Client: The target is acylphosphatase from Gammaproteobacteria.

Target sequence: MAAIIKKAIVKGRVQGVFYRASTREKALSLELCGYAKNLSDGSVEVLAQGEGDKVEELMQWLWTGSPASDVSAVTLLETVEEPGFTSFTTA

Starting minibinder sequence: SAEEVAELGMTLEEWARVTNEMDSIAVGLSKEEIRAVFRRVGLSDEPFAKYYERYLEAVKAKQ

Computed backbone of the complex, before any changes:
Amino acid sequence: MAAIIKKAIVKGRVQGVFYRASTREKALSLELCGYAKNLSDGSVEVLAQGEGDKVEELMQWLWTGSPASDVSAVTLLETVEEPGFTSFTTA
Amino acid sequence: SAEEVAELGMTLEEWARVTNEMDSIAVGLSKEEIRAVFRRVGLSDEPFAKYYERYLEAVKAKQ
């Protein structure tokens, strides 16, 4: 079973509301690697690498987010080949 | 937004430091743990109180 990578841009009230920390906690529970990064435009970029069903589960969960978040859009980006990640980080 | 951050009484640089530190710890920080983050960044209790009021309002709005 091959690992896959997906990247998404999450928009809405998603910075300053523990969105990245919640995303990391969810990703680790799904045994995924990657990152959640705040962008200067107020969005959060999430990259997840791991088992395909688990990556899809995270991508659907991004619509839920943290208790104080209010997600208005989750936009999947084109799949790219990237080096393997060993952890899930926030930036 | 820059306007929202300024209304809380902090600079964008201070906001970035606070949010990065909160995200490095864990989801579900207590009120006092969040206050400690503000103090470590060098912020007084006034910006923290304004932030926390808005945070609680956001949690309520999502319920």
């Amino acid at each position: 079973m091959a690992a896959i990578i997906k990247k998404a841009i999450v928009k809405g009230r998603v910075q300053g509301v523990f969105y990245r920390a919640s995303t990391r906690e969810k990703a680790l529970s799904l045994e995924l690697c990657g990152y959640a990064k705040n962008l200067s435009d107020g969005s959060v970029e999430v990259l997840a690498q791991g088992e395909g069903d688990k990556v899809e589960e995270l991508m659907q969960w991004l619509w839920t987010g943290s208790p104080a978040s209010d997600v208005s859009a989750v936009t999947l980006l084109e799949t790219v080949e990237e080096p393997g990640f060993t952890s899930f980080t926030t930036a | 937004s820059a306007e929202e951050v300024a209304e809380l009484g902090m600079t964008l640089e201070e906001w970035a430091r606070v949010t990065n530190e909160m995200d490095s710890i864990a989801v579900g920080l207590s009120k006092e743990e969040i206050r400690a983050v503000f103090r470590r960044v060098g912020l007084s209790d006034e910006p923290f109180a304004k932030y926390y009021e808005r945070y609680l309002e956001a949690v309520k709005a999502k319920q």

Consultant: However plausible, the structures and binding effects here are predictions, not measurements.

Client: True or false: with Y51S, the binder holds the target less well than the starting design does.

Consultant: True, it is predicted to bind less well. Y51, in binder helix 4, hydrogen-bonds to the backbone of target G16. Serine is probably too short to reach, and the variant has no reliable pose. The starting sequence remains the working design.

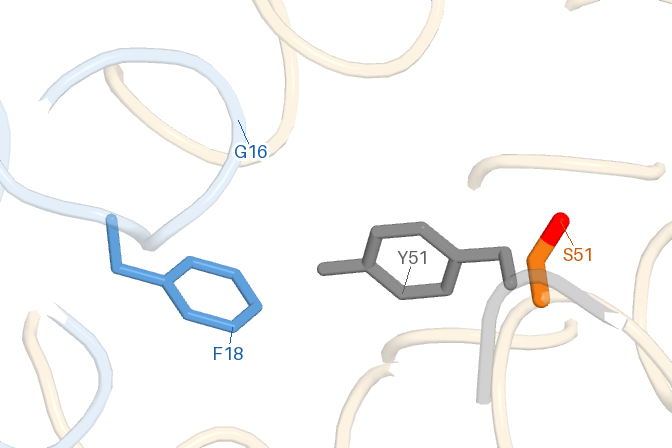
Y51S near target G16 and F18, with the old side chain gray, the new one orange and target residues blue. Only one of the repeated predictions is pictured each time, with dashes for its possible hydrogen bonds; only those that persist from model to model count as bonds in the text.

Client: Is the V59L variant a tighter or a looser binder than the working design?

Consultant: Tighter, by prediction, so the swap is kept. In helix 4, valine touches target A68, while the longer leucine also reaches P67. Elsewhere, binder W15 meets target Q15, and binder T19 and D23 gain hydrogen bonds to target R20 and the A21 backbone, respectively.

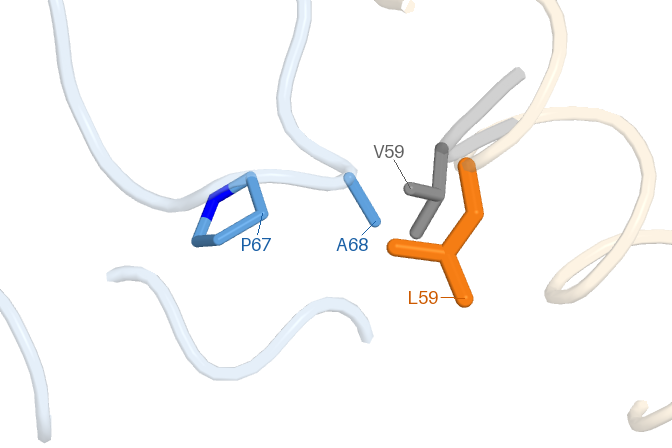
V59L beside target P67 and A68.

Client: With D23K and K62Q together, would the binder hold on more firmly?

Consultant: No, far less firmly in the prediction, and both are dropped. Binder D23 in helix 2 forms a salt bridge with target R20, while binder K62 in helix 4 hydrogen-bonds to the target backbone at T64, S66 and S69. No dependable pose emerges afterward. The new lysine may repel R20, but neither swap is isolated.

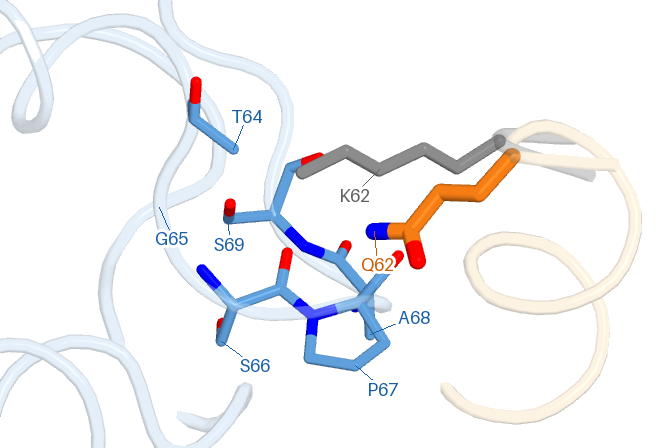
K62Q, overlaid on the earlier design's pose, with target T64 through S69.

Client: Describe how the N20Y variant binds compared with the working design.

Consultant: It is expected to bind more weakly, so asparagine stays. Binder N20, in helix 2, hydrogen-bonds to target R20, which tyrosine only grazes. The hydrogen bonds recently gained by binder T19 and D23 also disappear.

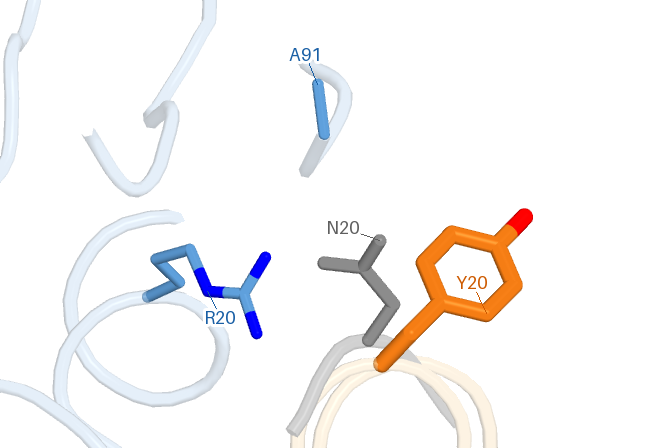
N20Y with target R20 and A91.

Client: Explain briefly how M22H changes binding.

Consultant: It erodes predicted binding severely and is discarded. M22 in binder helix 2 rests against target G16 and F18, whereas the histidine variant cannot be placed with confidence. A rigid, polar ring probably suits this greasy spot poorly.

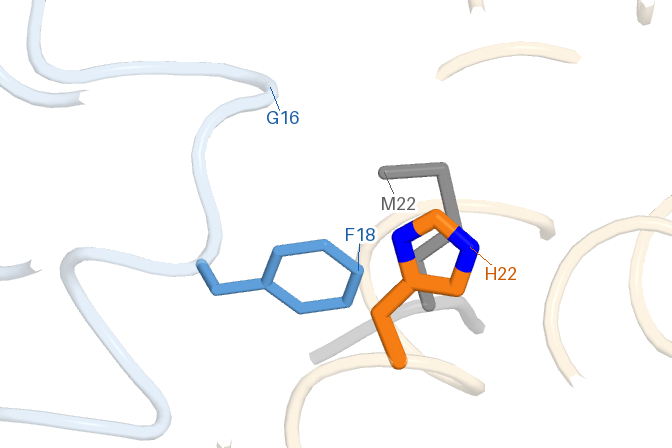
M22H beside target G16 and F18.

Client: Does L59I improve binding, or is it a liability?

Consultant: It's a predicted liability, so leucine stays. Isoleucine, which branches closer to the backbone, keeps target A68 but loses P67, and binder W15 parts from target Q15. The two side chains are the same size, so shape seems to matter.

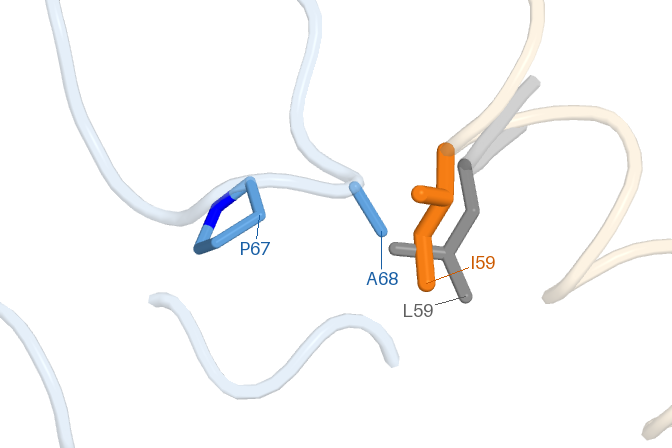
L59I next to target P67 and A68.

Client: True or false: with V27H, the binder no longer binds as well as the working design.

Consultant: False; it is modelled to bind better, and histidine is carried forward. In this binder loop, valine touches target A21 and E25, while histidine leans on target F18 instead. Contact between the two rings may account for the gain.

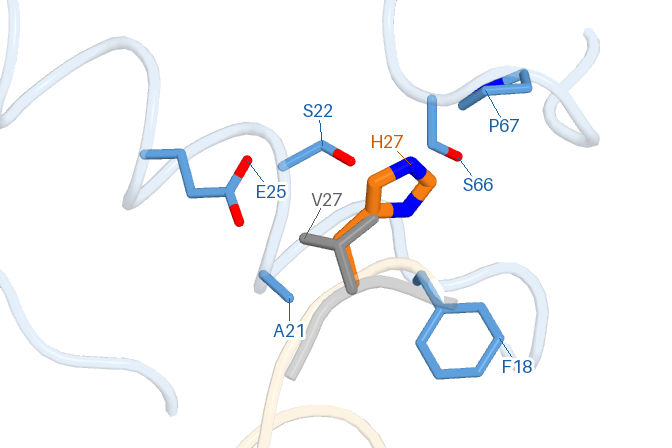
V27H with target F18, A21, S22 and E25.

Client: Relative to the working design, is the Y51E variant tighter or looser?

Consultant: Far looser, as computed, so tyrosine stays. No trustworthy pose remains to show a replacement for its hydrogen bond to target G16. Together with the serine result, this suggests that polarity is not enough without the ring's reach and bulk.

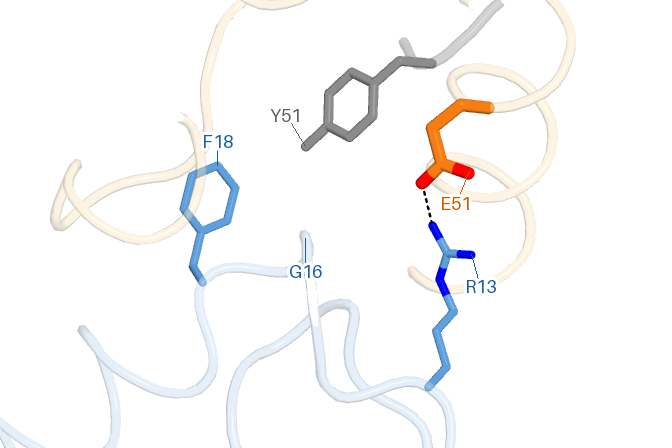
Y51E with target R13, G16 and F18.

Client: Would Y55M make the binder grip the target more firmly?

Consultant: No, the predicted grip is much weaker, and the swap is dropped. Y55, in binder helix 4, lies against target F18 and A68. With methionine, the binder's placement becomes uncertain. A slim, flexible chain probably cannot stand in for a broad ring that spans two target loops.

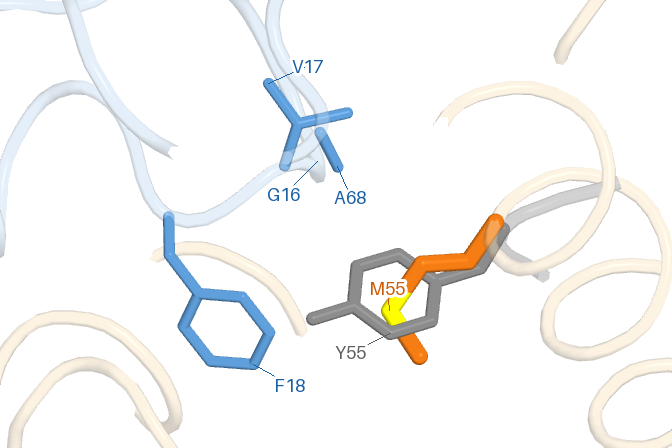
Y55M near target G16, V17, F18 and A68.

Client: How does the variant with E3R and N20D bind compared with the working design?

Consultant: It is predicted to bind more tightly, and both swaps are kept. Binder position 3, in helix 1, has no lasting target contact before or after. At binder position 20, aspartate turns the hydrogen bond with target R20 into a salt bridge. That charge pairing is a plausible explanation, although neither swap is tested alone.

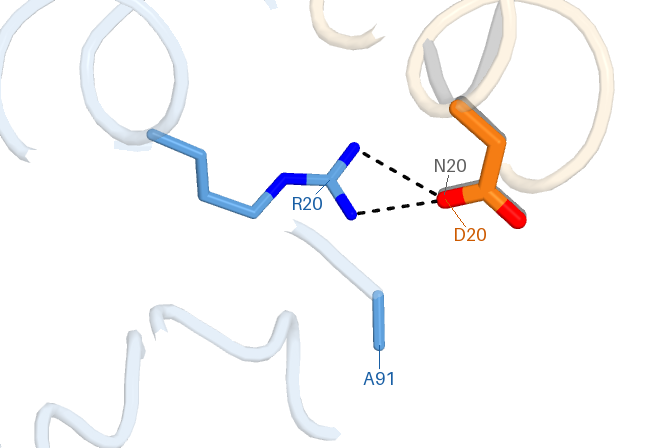
N20D beside target R20 and A91.

Client: How do M22L and L59V together change binding?

Consultant: They erode modelled binding, so neither is kept. Leucine at binder position 22 retains target F18 but loses G16, while valine at 59 still touches target P67 and A68. Binder W15 loses its hold on target Q15, and binder T19 its hydrogen bond to target N38. New contacts from binder T19, D20 and D23 apparently fail to compensate.

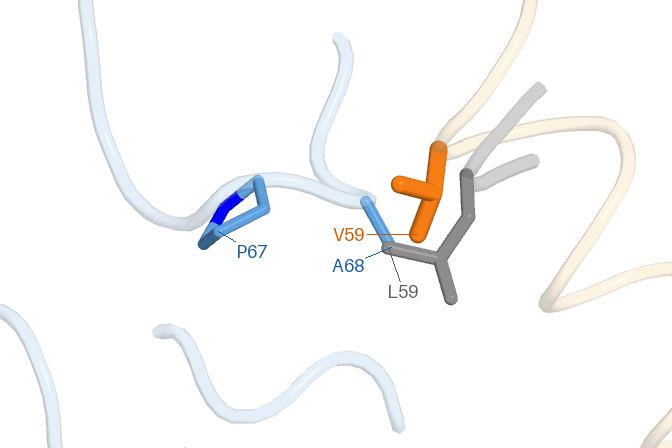
L59V with target P67 and A68.

Client: Is M22L alone an improvement or a liability?

Consultant: A large liability in the prediction, so methionine stays. Leucine again keeps target F18 without G16, and the same links to target Q15 and N38 vanish. Being hydrophobic seems insufficient here; methionine's unbranched chain may fit better. The penalty is milder alongside L59V, which suggests that a swap's effect depends on the rest of the binder.

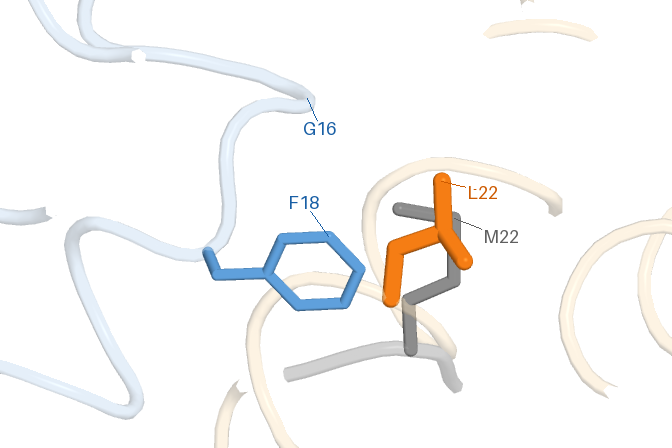
M22L next to target G16 and F18.

Client: True or false: with H27P and K50A, the binder falls short of the working design.

Consultant: False; it is expected to bind about as well, and the working design is unchanged. Binder H27 touches target F18 and hydrogen-bonds to E25, whereas proline settles against target A21 and S22. Binder position 50, in helix 4, makes no consistent target contact with either residue. One set of loop contacts may simply be worth about as much as the other.

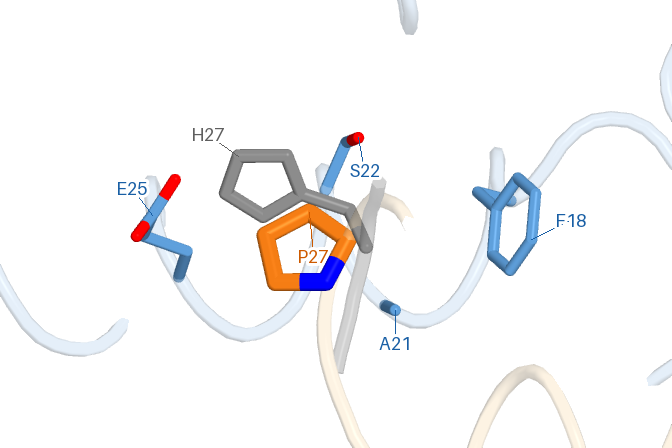
H27P with target F18, A21, S22 and E25.

Client: Is the D23Q variant a tighter or a looser binder?

Consultant: Much looser, by prediction, so aspartate stays. Glutamine hydrogen-bonds to target R20 and the A21 backbone and even reaches target T90, but the salt bridge is gone, along with the packing against F18 and A21. Neutral hydrogen bonds seem a poor substitute for a compact negative charge beside this arginine.

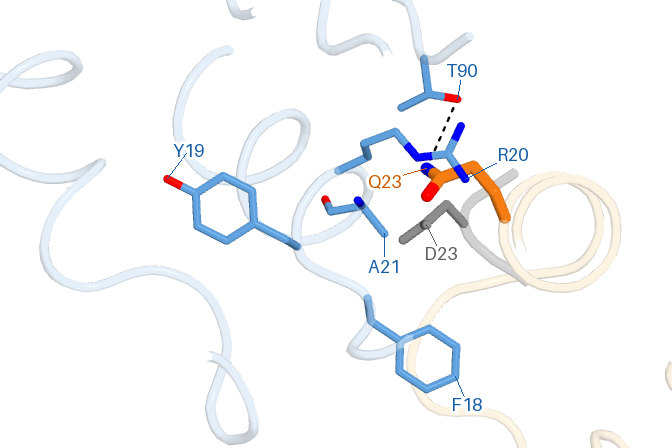
D23Q near target F18, R20, A21 and T90.

Client: Given A26G and H27P, would the binder hold the target more firmly?

Consultant: Yes, more firmly in the model, and both join the working design. In the binder loop, A26 only brushes target F18 and A21; glycine does likewise and also skims R24. Proline gives up histidine's hydrogen bond to target E25 but nestles against F18, A21 and E25. Binder M22 loses contact with target G16, so that contact alone may not explain methionine's advantage over leucine. Glycine's flexibility might help seat the proline, but A26G is never tested by itself.

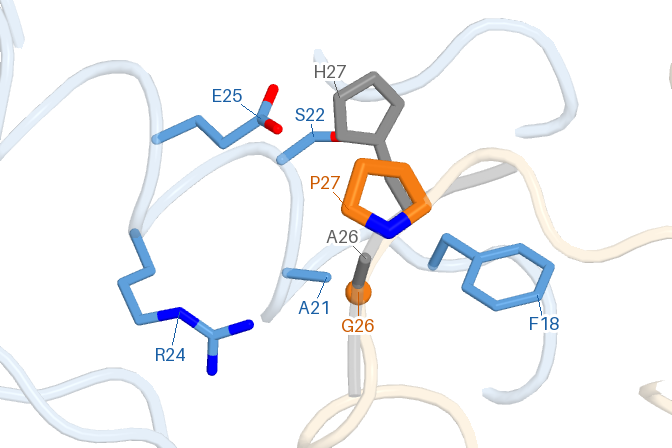
A26G and H27P with target F18, A21, S22, R24 and E25.

Client: Describe how the variant with D23N and K62A compares with the working design.

Consultant: Its predicted binding is far weaker, and both swaps are rejected. Asparagine keeps the hydrogen bond to the target A21 backbone but loses the salt bridge to R20 and the backbone hydrogen bond to R24. Alanine still touches target P67 but makes none of lysine's hydrogen bonds. Binder P27 also parts from target A21 and E25, and binder I34 from target F18. The damage cannot be divided between the two swaps.

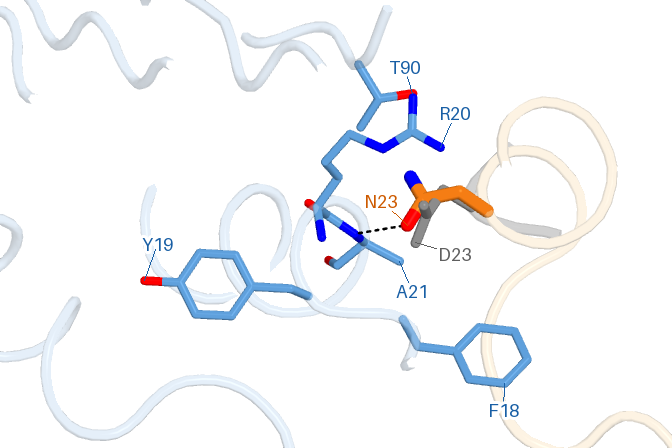
D23N beside target F18, R20, A21 and T90.

Client: Which design comes out best overall?

Consultant: The one carrying E3R, N20D, A26G, V27P and V59L. It is predicted to bind far better than the starting design, and its interface is modelled with confidence.

Final sequence: SAREVAELGMTLEEWARVTDEMDSIGPGLSKEEIRAVFRRVGLSDEPFAKYYERYLEALKAKQ

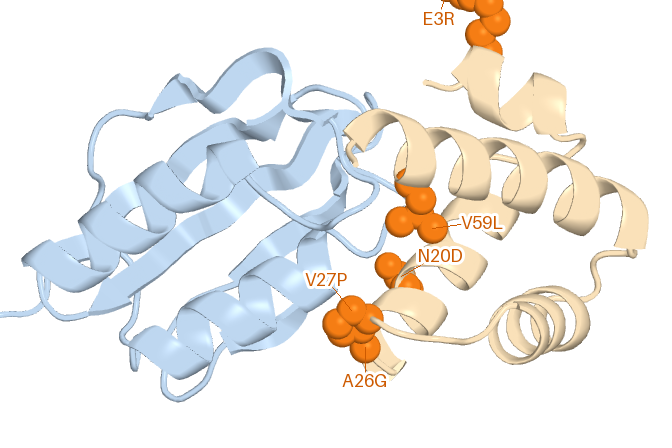
The final complex, with the target pale blue, the binder pale orange and side chains that differ from the start as orange spheres.

Client: So what does this target want from a binder?

Consultant: The predictions favor short, acidic side chains at binder positions 20 and 23, both pairing with target R20. They also favor a nonpolar surround for target F18, supplied by binder M22, P27, L29, I34 and Y55, with glycine preceding the loop proline. Binder W15 and T19 add hydrogen bonds to target Q15 and N38, respectively, though neither is varied.

Along binder helix 4, the preference is for tyrosine at 51 to reach the target G16 backbone, tyrosine at 55 to span target F18 and A68, and leucine at 59 to cover target P67 and A68. Binder K62 offers a long hydrogen-bond donor to the target backbone, although it is only ever replaced together with D23.

The predictions argue against removing or reversing the charge at binder position 23, putting a bulky ring at 20, replacing M22 with histidine or leucine, using isoleucine at 59, or giving up the tyrosine at 51 or 55.